The target is coenzyme PQQ synthesis protein D from Calidithermus, or possibly one domain of it. The site combines a strand with neighbouring helices, and the binder is a 121-residue nanobody, numbered sequentially along its chain. Every structure and binding outcome here is computed rather than measured.

Target sequence: MMEHTLDLLRQRPTLIEHAVINEDESGAITVLNPVTGKVFVINDVGRRVLELSDGNRSLEQIIVAVCEEFAQADPDLVRRDVQDFVAGCLAAQLLQA

Starting nanobody: DVQLQESGGGSVQAGGSLTLSCTASGLLPGPHEEGWYRQAPGKERELIATITGGIMTYYKDSVQGRFIITRDNTGDNTKSTVTLQMNRLKPEDTAVYYCNTLDLRTGEQTWGQGTRVTVSS

A model of the two together, with the target as the first chain:
């Protein structure tokens, strides 16, 4: 199996049940992984990716939506960053596909 | 091949600050994560911070609030620079610090040679 990048883009990631996303008064965004108990800090792009990860969208569709919403950013960099982020979330069991 | 070069280590008094840098070159296409580990004398190497896609960060409890990991992903996507700002350093932070990349598809890790940090009381 050698087309792993295509496999990632076709997956439909879903934020796991009971994950907690908080934003504090300073604007810092955290996410609690209820499986591992780990707390991560994410930016606005990450929050939007997790919100769109409801099982109804492929990762490619999520990337298109995020590129449109954050149009001031370089779309190639957003695509790379979001792929890295989702791959990391899958490895950390914060997302399921 | 991916090559990692750390810099910025040295000696500092307790309460001081240091900035470590890691320049990666030859990065392969595909998803990856960058991180910092450290190894104190006589101890196992431990993960202290990660940054994933420039979007998500993790810190070990003992460094949370004192250490800040950042990534510069401007320009050439075959290179990246990852920085660890270490503030309010304590003698127990004394270790060799290693930067690391993890290929998220394969699980393969690449390590730098390490940079020594010594914190005296």
């Amino acid at each position: 199996m050698m087309e792993h990048t295509l496999d990632l883009l076709r997956q439909r990631p879903t934020l796991i049940e009971h994950a907690v996303i908080n934003e504090d008064e300073s604007g810092a965004i955290t996410v609690l992984n209820p499986v591992t108990g780990k707390v991560f800090v994410i930016n606005d792009v990450g929050r939007r990716v997790l919100e769109l990860s409801d099982g109804n969208r492929s990762l490619e569709q999520i990337i298109v939506a995020v590129c449109e919403e954050f149009a001031q950013a370089d779309p190639d960099l957003v695509r790379r960053d979001v792929q890295d982020f989702v791959a990391g979330c899958l490895a950390a069991q914060l997302l399921q596909a | 091949d991916v090559q990692l070069q750390e810099s910025g280590g040295g000696s500092v008094q307790a309460g001081g600050s240091l900035t470590l840098s890691c320049t990666a070159s030859g990065l392969l296409p595909g998803p990856h994560e960058e991180g910092w580990y450290r190894q104190a004398p006589g101890k196992e190497r431990e993960l202290i911070a990660t940054i994933t896609g420039g979007i998500m960060t993790y810190y070990k409890d003992s460094v949370q609030g004192r250490f800040i990991i950042t990534r510069d992903n401007t320009g050439d996507n075959t290179k990246s620079t990852v920085t660890l700002q270490m503030n309010r350093l304590k003698p127990e932070d004394t270790a060799v610090y290693y930067c690391n990349t993890l290929d998220l598809r394969t699980g393969e890790q690449t390590w730098g040679q390490g940079t020594r940090v010594t914190v005296s009381s």

Initially, the binder's CDR2 runs along the target strand around F40 to N43, while CDR1 and CDR3 meet the helix carrying D84 and A87. Framework R71 forms salt bridges with target D81 and D84.

The opening step combines P to G at position 31, G to N at 53, I to L at 55 and L to R at 104. P31 rests on target D84 and A87, G53 grazes D81, D84 and F85, and L104 contacts A87 and G88. I55 sits against N43, D81, V82 and F85, with a backbone hydrogen bond to N43. The modelled interaction gets far weaker. No reliable pose emerges, and no single replacement can be blamed.

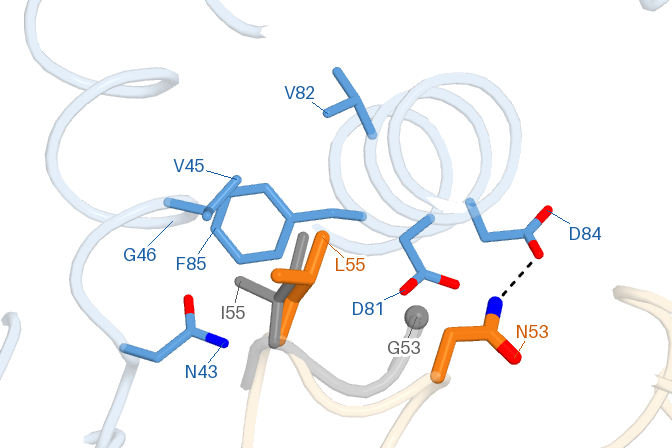
I to L at 55 and G to N at 53 near target N43, D81 and F85, with old side chains gray, new ones orange and target residues blue. These views use one predicted model apiece and draw its polar contacts as dashes; some don't hold up in repeat predictions, and the text doesn't count them.

Next comes G to S at position 30, a CDR1 residue that only brushes target D84. The modelled interaction strengthens, and this becomes the working design. Serine makes the same light contact, while binder K79 gains a backbone hydrogen bond to target R80. Perhaps serine steadies the loop.

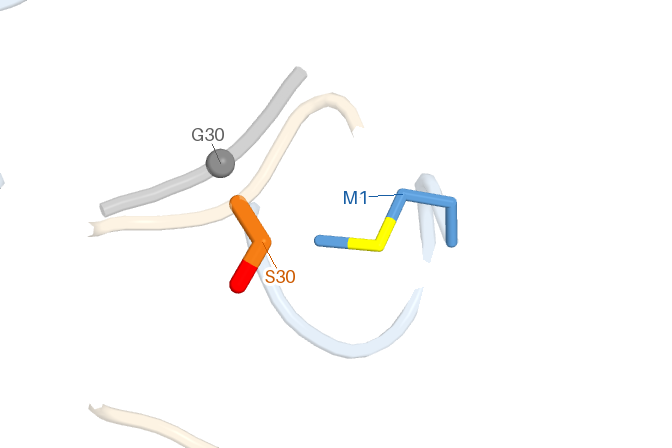
G to S at 30, with target M1.

Step three tries G to S at position 53, Y to R at 58, L to S at 104 and R to F at 105. G53 lies beside the target's D81 helix, Y58 against F40, L104 against A87 and G88, and R105 against H4. The predicted interaction is much weaker. Without a dependable pose, the cause stays open.

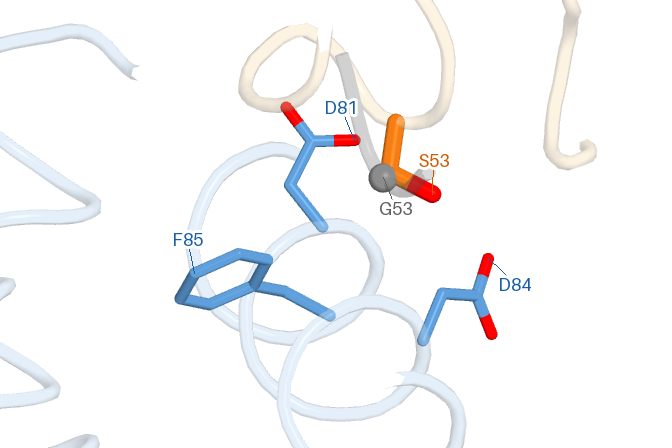
G to S at 53, with target D81, D84 and F85.

Another combination is S to E at position 30, G to S at 53, I to V at 55 and T to I at 57. S30 and G53 touch the helix lightly, while I55 and T57 pair their backbones with target N43 and V41. The modelled interaction weakens sharply, leaving no trustworthy placement. Disturbed CDR2 packing is one possibility.

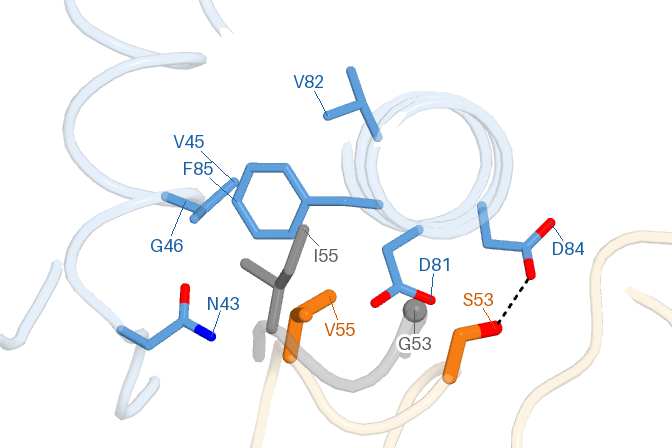
I to V at 55 and G to S at 53, with target N43, D81, V82 and F85.

Step five brings P to E at position 29, H to P at 32, I to Y at 55 and Y to D at 58. P29 skims target T5, H32 has a backbone hydrogen bond to D84, I55 lies between strand and helix, and Y58 covers F40. The result is a far weaker modelled interaction with no credible pose. Proline lacks a backbone NH and tyrosine is bulky, but neither effect is isolated.

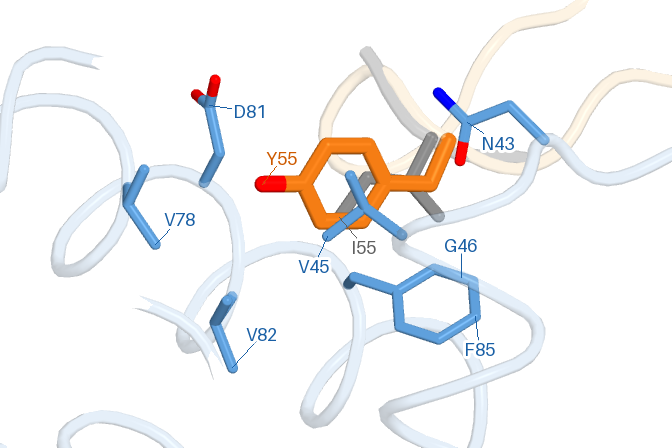
I to Y at 55, with target N43, V45, V82 and F85.

Now I to A at position 55 is tried alone, shortening the side chain that meets target N43, D81, V82 and F85. The modelled interaction becomes much weaker, and the pose is uncertain. A methyl group probably leaves this partly hydrophobic pocket underfilled.

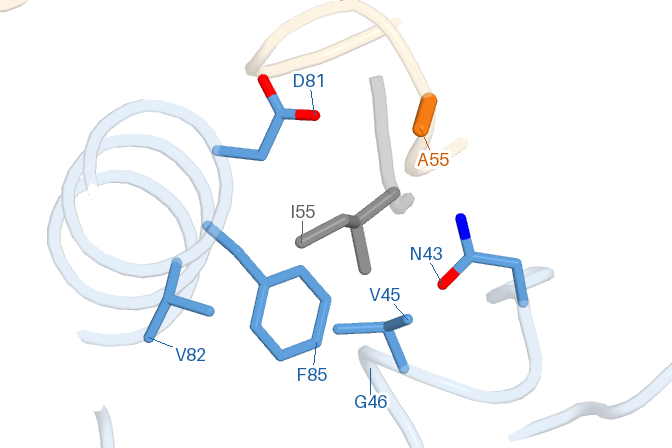
I to A at 55, with target N43, D81, V82 and F85.

I to H at position 55 puts a ring in place of the same pocket-filling isoleucine. Predicted binding weakens greatly, again without a reliable pose. Histidine is flat and polar, so the pocket likely needs suitable shape and hydrophobicity as well as volume.

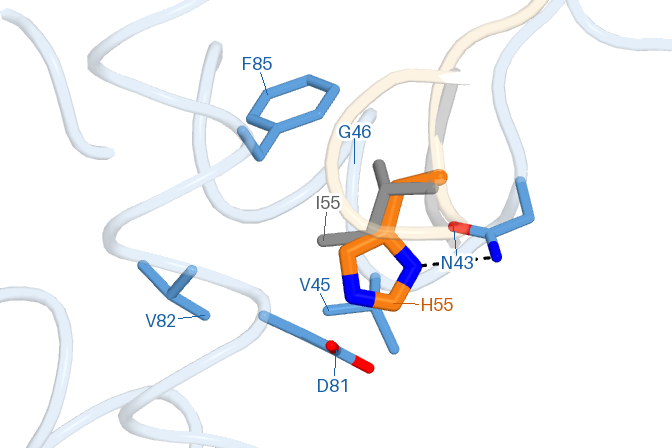
I to H at 55, with target N43, D81, V82 and F85.

In CDR3, R to Y at position 105 replaces a side chain lying against target H4. The modelled interaction is essentially unchanged, so arginine stays. Tyrosine also rests on H4, and the bond from binder K79 to target R80 disappears. The positive charge seems dispensable.

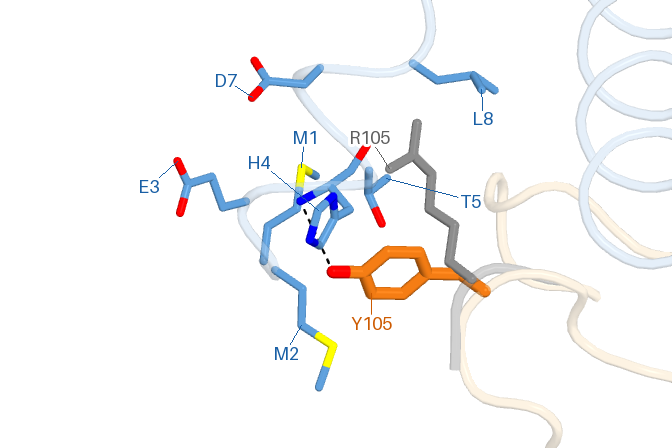
R to Y at 105, with target M1, H4, T5 and L8.

P to A at position 31 removes the ring that sits on target D84 and A87. This gives a weaker modelled interaction. Alanine hardly reaches either residue, and binder K79 loses its bond to R80. Proline probably supplies both contact surface and loop rigidity.

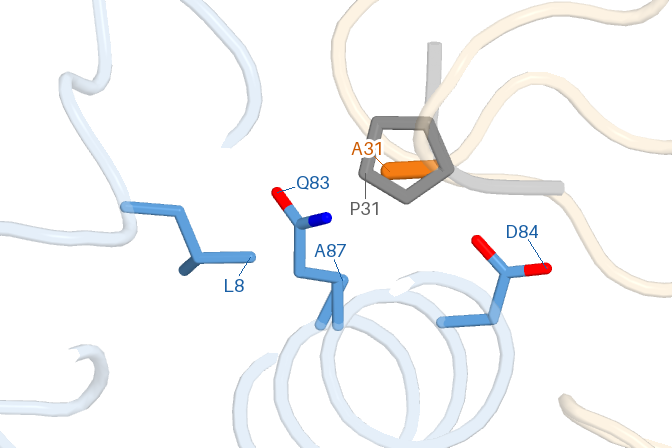
P to A at 31, with target Q83, D84 and A87.

Step ten is Y to E at position 58, where tyrosine leans on target F40. The modelled interaction gets stronger, and E58 joins the working design. Glutamate still lies against F40. Its charge may suit nearby target K38, but no salt bridge appears, so the contacts leave the gain unexplained.

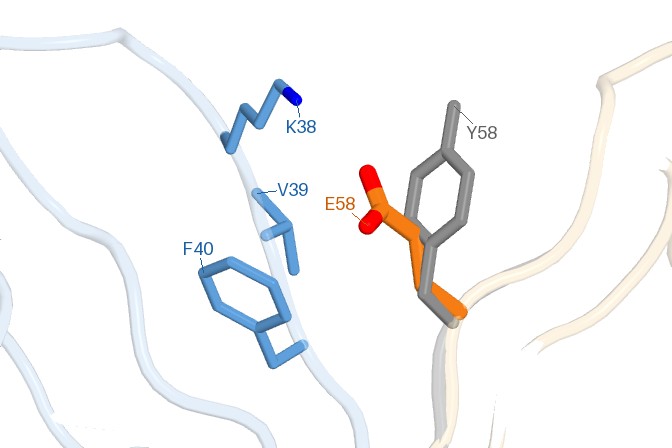
Y to E at 58, with target K38, V39 and F40.

The following step combines L to G at position 28, H to Y at 32, E to I at 33 and R to F at 105. L28 and E33 have no consistent target contact, H32 bonds to target D84 through the backbone, and R105 touches and hydrogen-bonds to H4. A stronger modelled interaction results, and all four are carried forward.

F105 now spreads across target M1, H4, T5 and L8, while binder G28 and S30 form backbone hydrogen bonds to R80. Y32 only grazes R80 and D84, I33 makes no lasting contact, and binder K79 gives up its R80 bond. Broader hydrophobic packing and a more adaptable CDR1 are plausible reasons, though the credit belongs to the group.

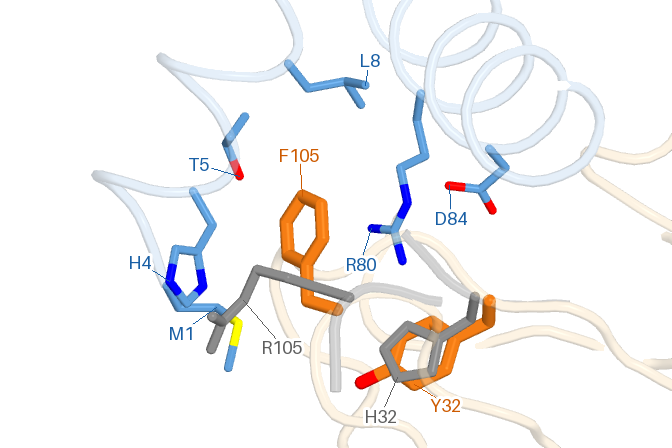
R to F at 105 and H to Y at 32, with target M1, H4, T5, L8, R80 and D84.

S to I at position 30 then alters a residue with a backbone hydrogen bond to target R80. The modelled interaction weakens. Isoleucine lies against M1 instead, and that bond is lost. Binder P29 and G54 gain backbone bonds to T5 and N43, but these apparently don't compensate for a rearranged CDR1.

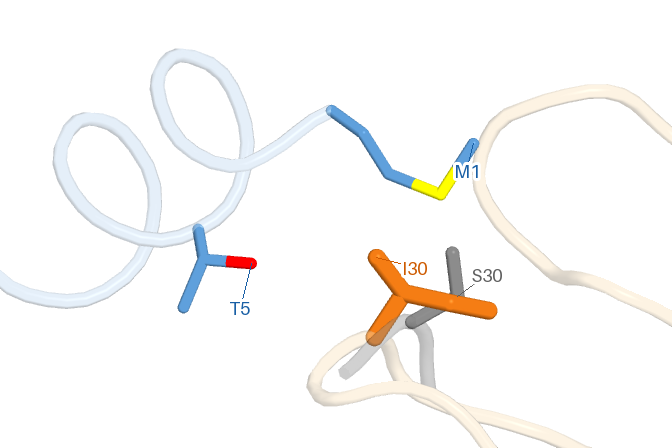
S to I at 30, with target M1 and T5.

P to V at position 31 swaps the proline on target D84 and A87 for a branched side chain. The predicted interaction comes out far weaker. Valine keeps both contacts, yet binder G28 and S30 lose their bonds to R80, and F105 leaves T5. Together with the alanine result, this suggests that proline matters largely by shaping the loop.

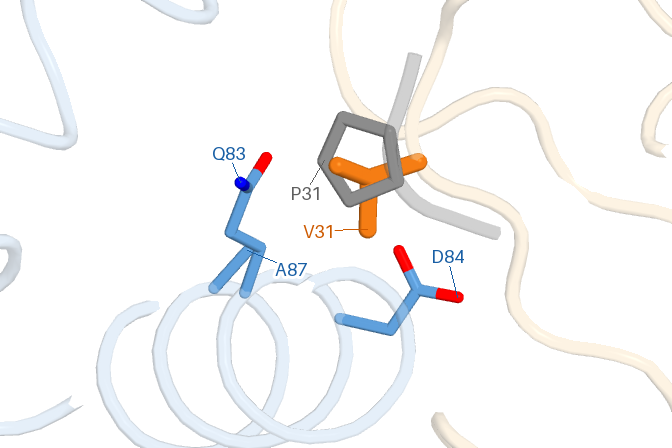
P to V at 31, with target Q83, D84 and A87.

Step fourteen makes Y to G at position 32, I to F at 55, D to Y at 103 and L to I at 104. Y32 brushes target R80 and D84, I55 occupies its pocket, D103 has no regular partner, and L104 touches A87. The modelled interaction gets much weaker.

F55 reaches further, to target V45 and G46, G32 gains a backbone bond to D84, I104 keeps A87, and Y103 stays unengaged. Binder S30 switches its bond from R80 to D84, and N77 loses R80. The larger ring might displace the binder, but the other replacements could equally be responsible.

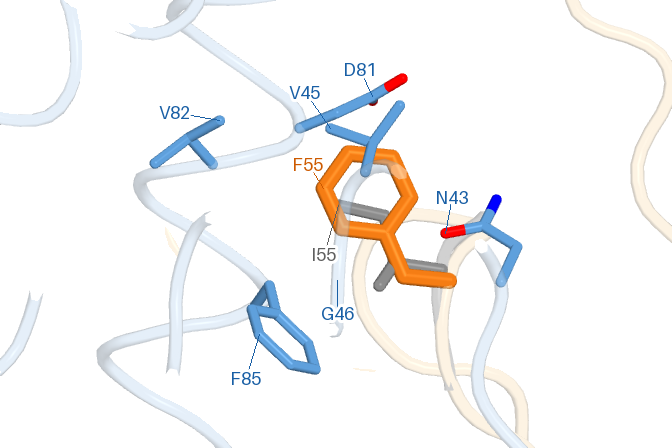
I to F at 55, with target N43, V45, G46, V82 and F85.

P to D at position 29 changes a proline now resting on target M1. Predicted binding holds about level, and proline is retained. Aspartate merely skims T5, so the M1 contact probably contributes little.

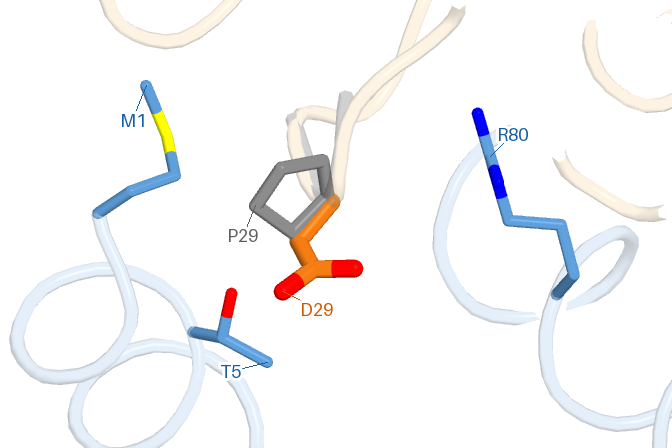
P to D at 29, with target M1, T5 and R80.

G to S at position 53 returns on its own, where glycine lightly touches target D81, D84 and F85. The modelled interaction is weaker. Serine presses on D81 and D84 and hydrogen-bonds to the D81 backbone. However, binder I55 loses V82, R71 loses its D81 salt bridge, and N77 loses a backbone bond to R80. Even a small side chain seems to crowd this spot.

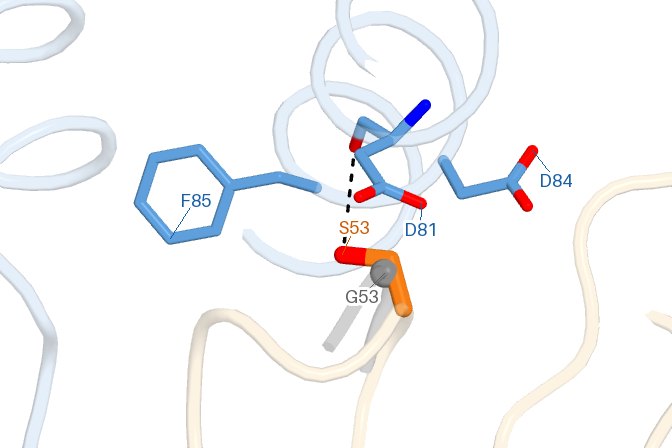
G to S at 53, with target D81, D84 and F85.

The best design overall is the one from step eleven, carrying G28, S30, Y32, I33, E58 and F105. Its modelled interaction is far stronger than the starting design's, with a confidently predicted interface.

Final nanobody: DVQLQESGGGSVQAGGSLTLSCTASGLGPSPYIEGWYRQAPGKERELIATITGGIMTEYKDSVQGRFIITRDNTGDNTKSTVTLQMNRLKPEDTAVYYCNTLDLFTGEQTWGQGTRVTVSS

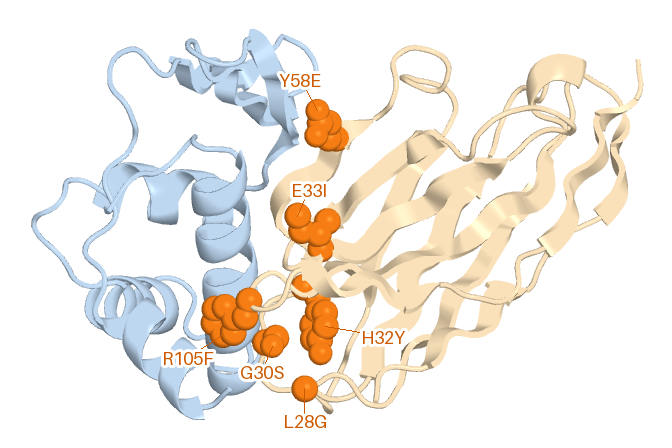
The final complex, with the target pale blue, the binder pale orange and side chains that differ from the start as orange spheres.

For this target, the predictions favor a CDR2 that pairs its backbone with target V41 and N43, with isoleucine at 55 against V82 and F85 and glycine at 53 leaving room beside the helix. M56, never varied, provides hydrophobic contact with F40, I42, F85 and C89, and glutamate is preferred to tyrosine at 58. In CDR1 they favor proline at 31 and serine at 30, in a loop able to hydrogen-bond to target R80. The best model also has R71 paired with target D81, L104 on A87 and F105 on the N-terminal helix, although phenylalanine's benefit is never isolated.

The predictions argue against alanine or histidine at 55, alanine or valine at 31, isoleucine at 30 and serine at 53. Be wary of any new local contact that costs the existing bonds to target R80 and D81.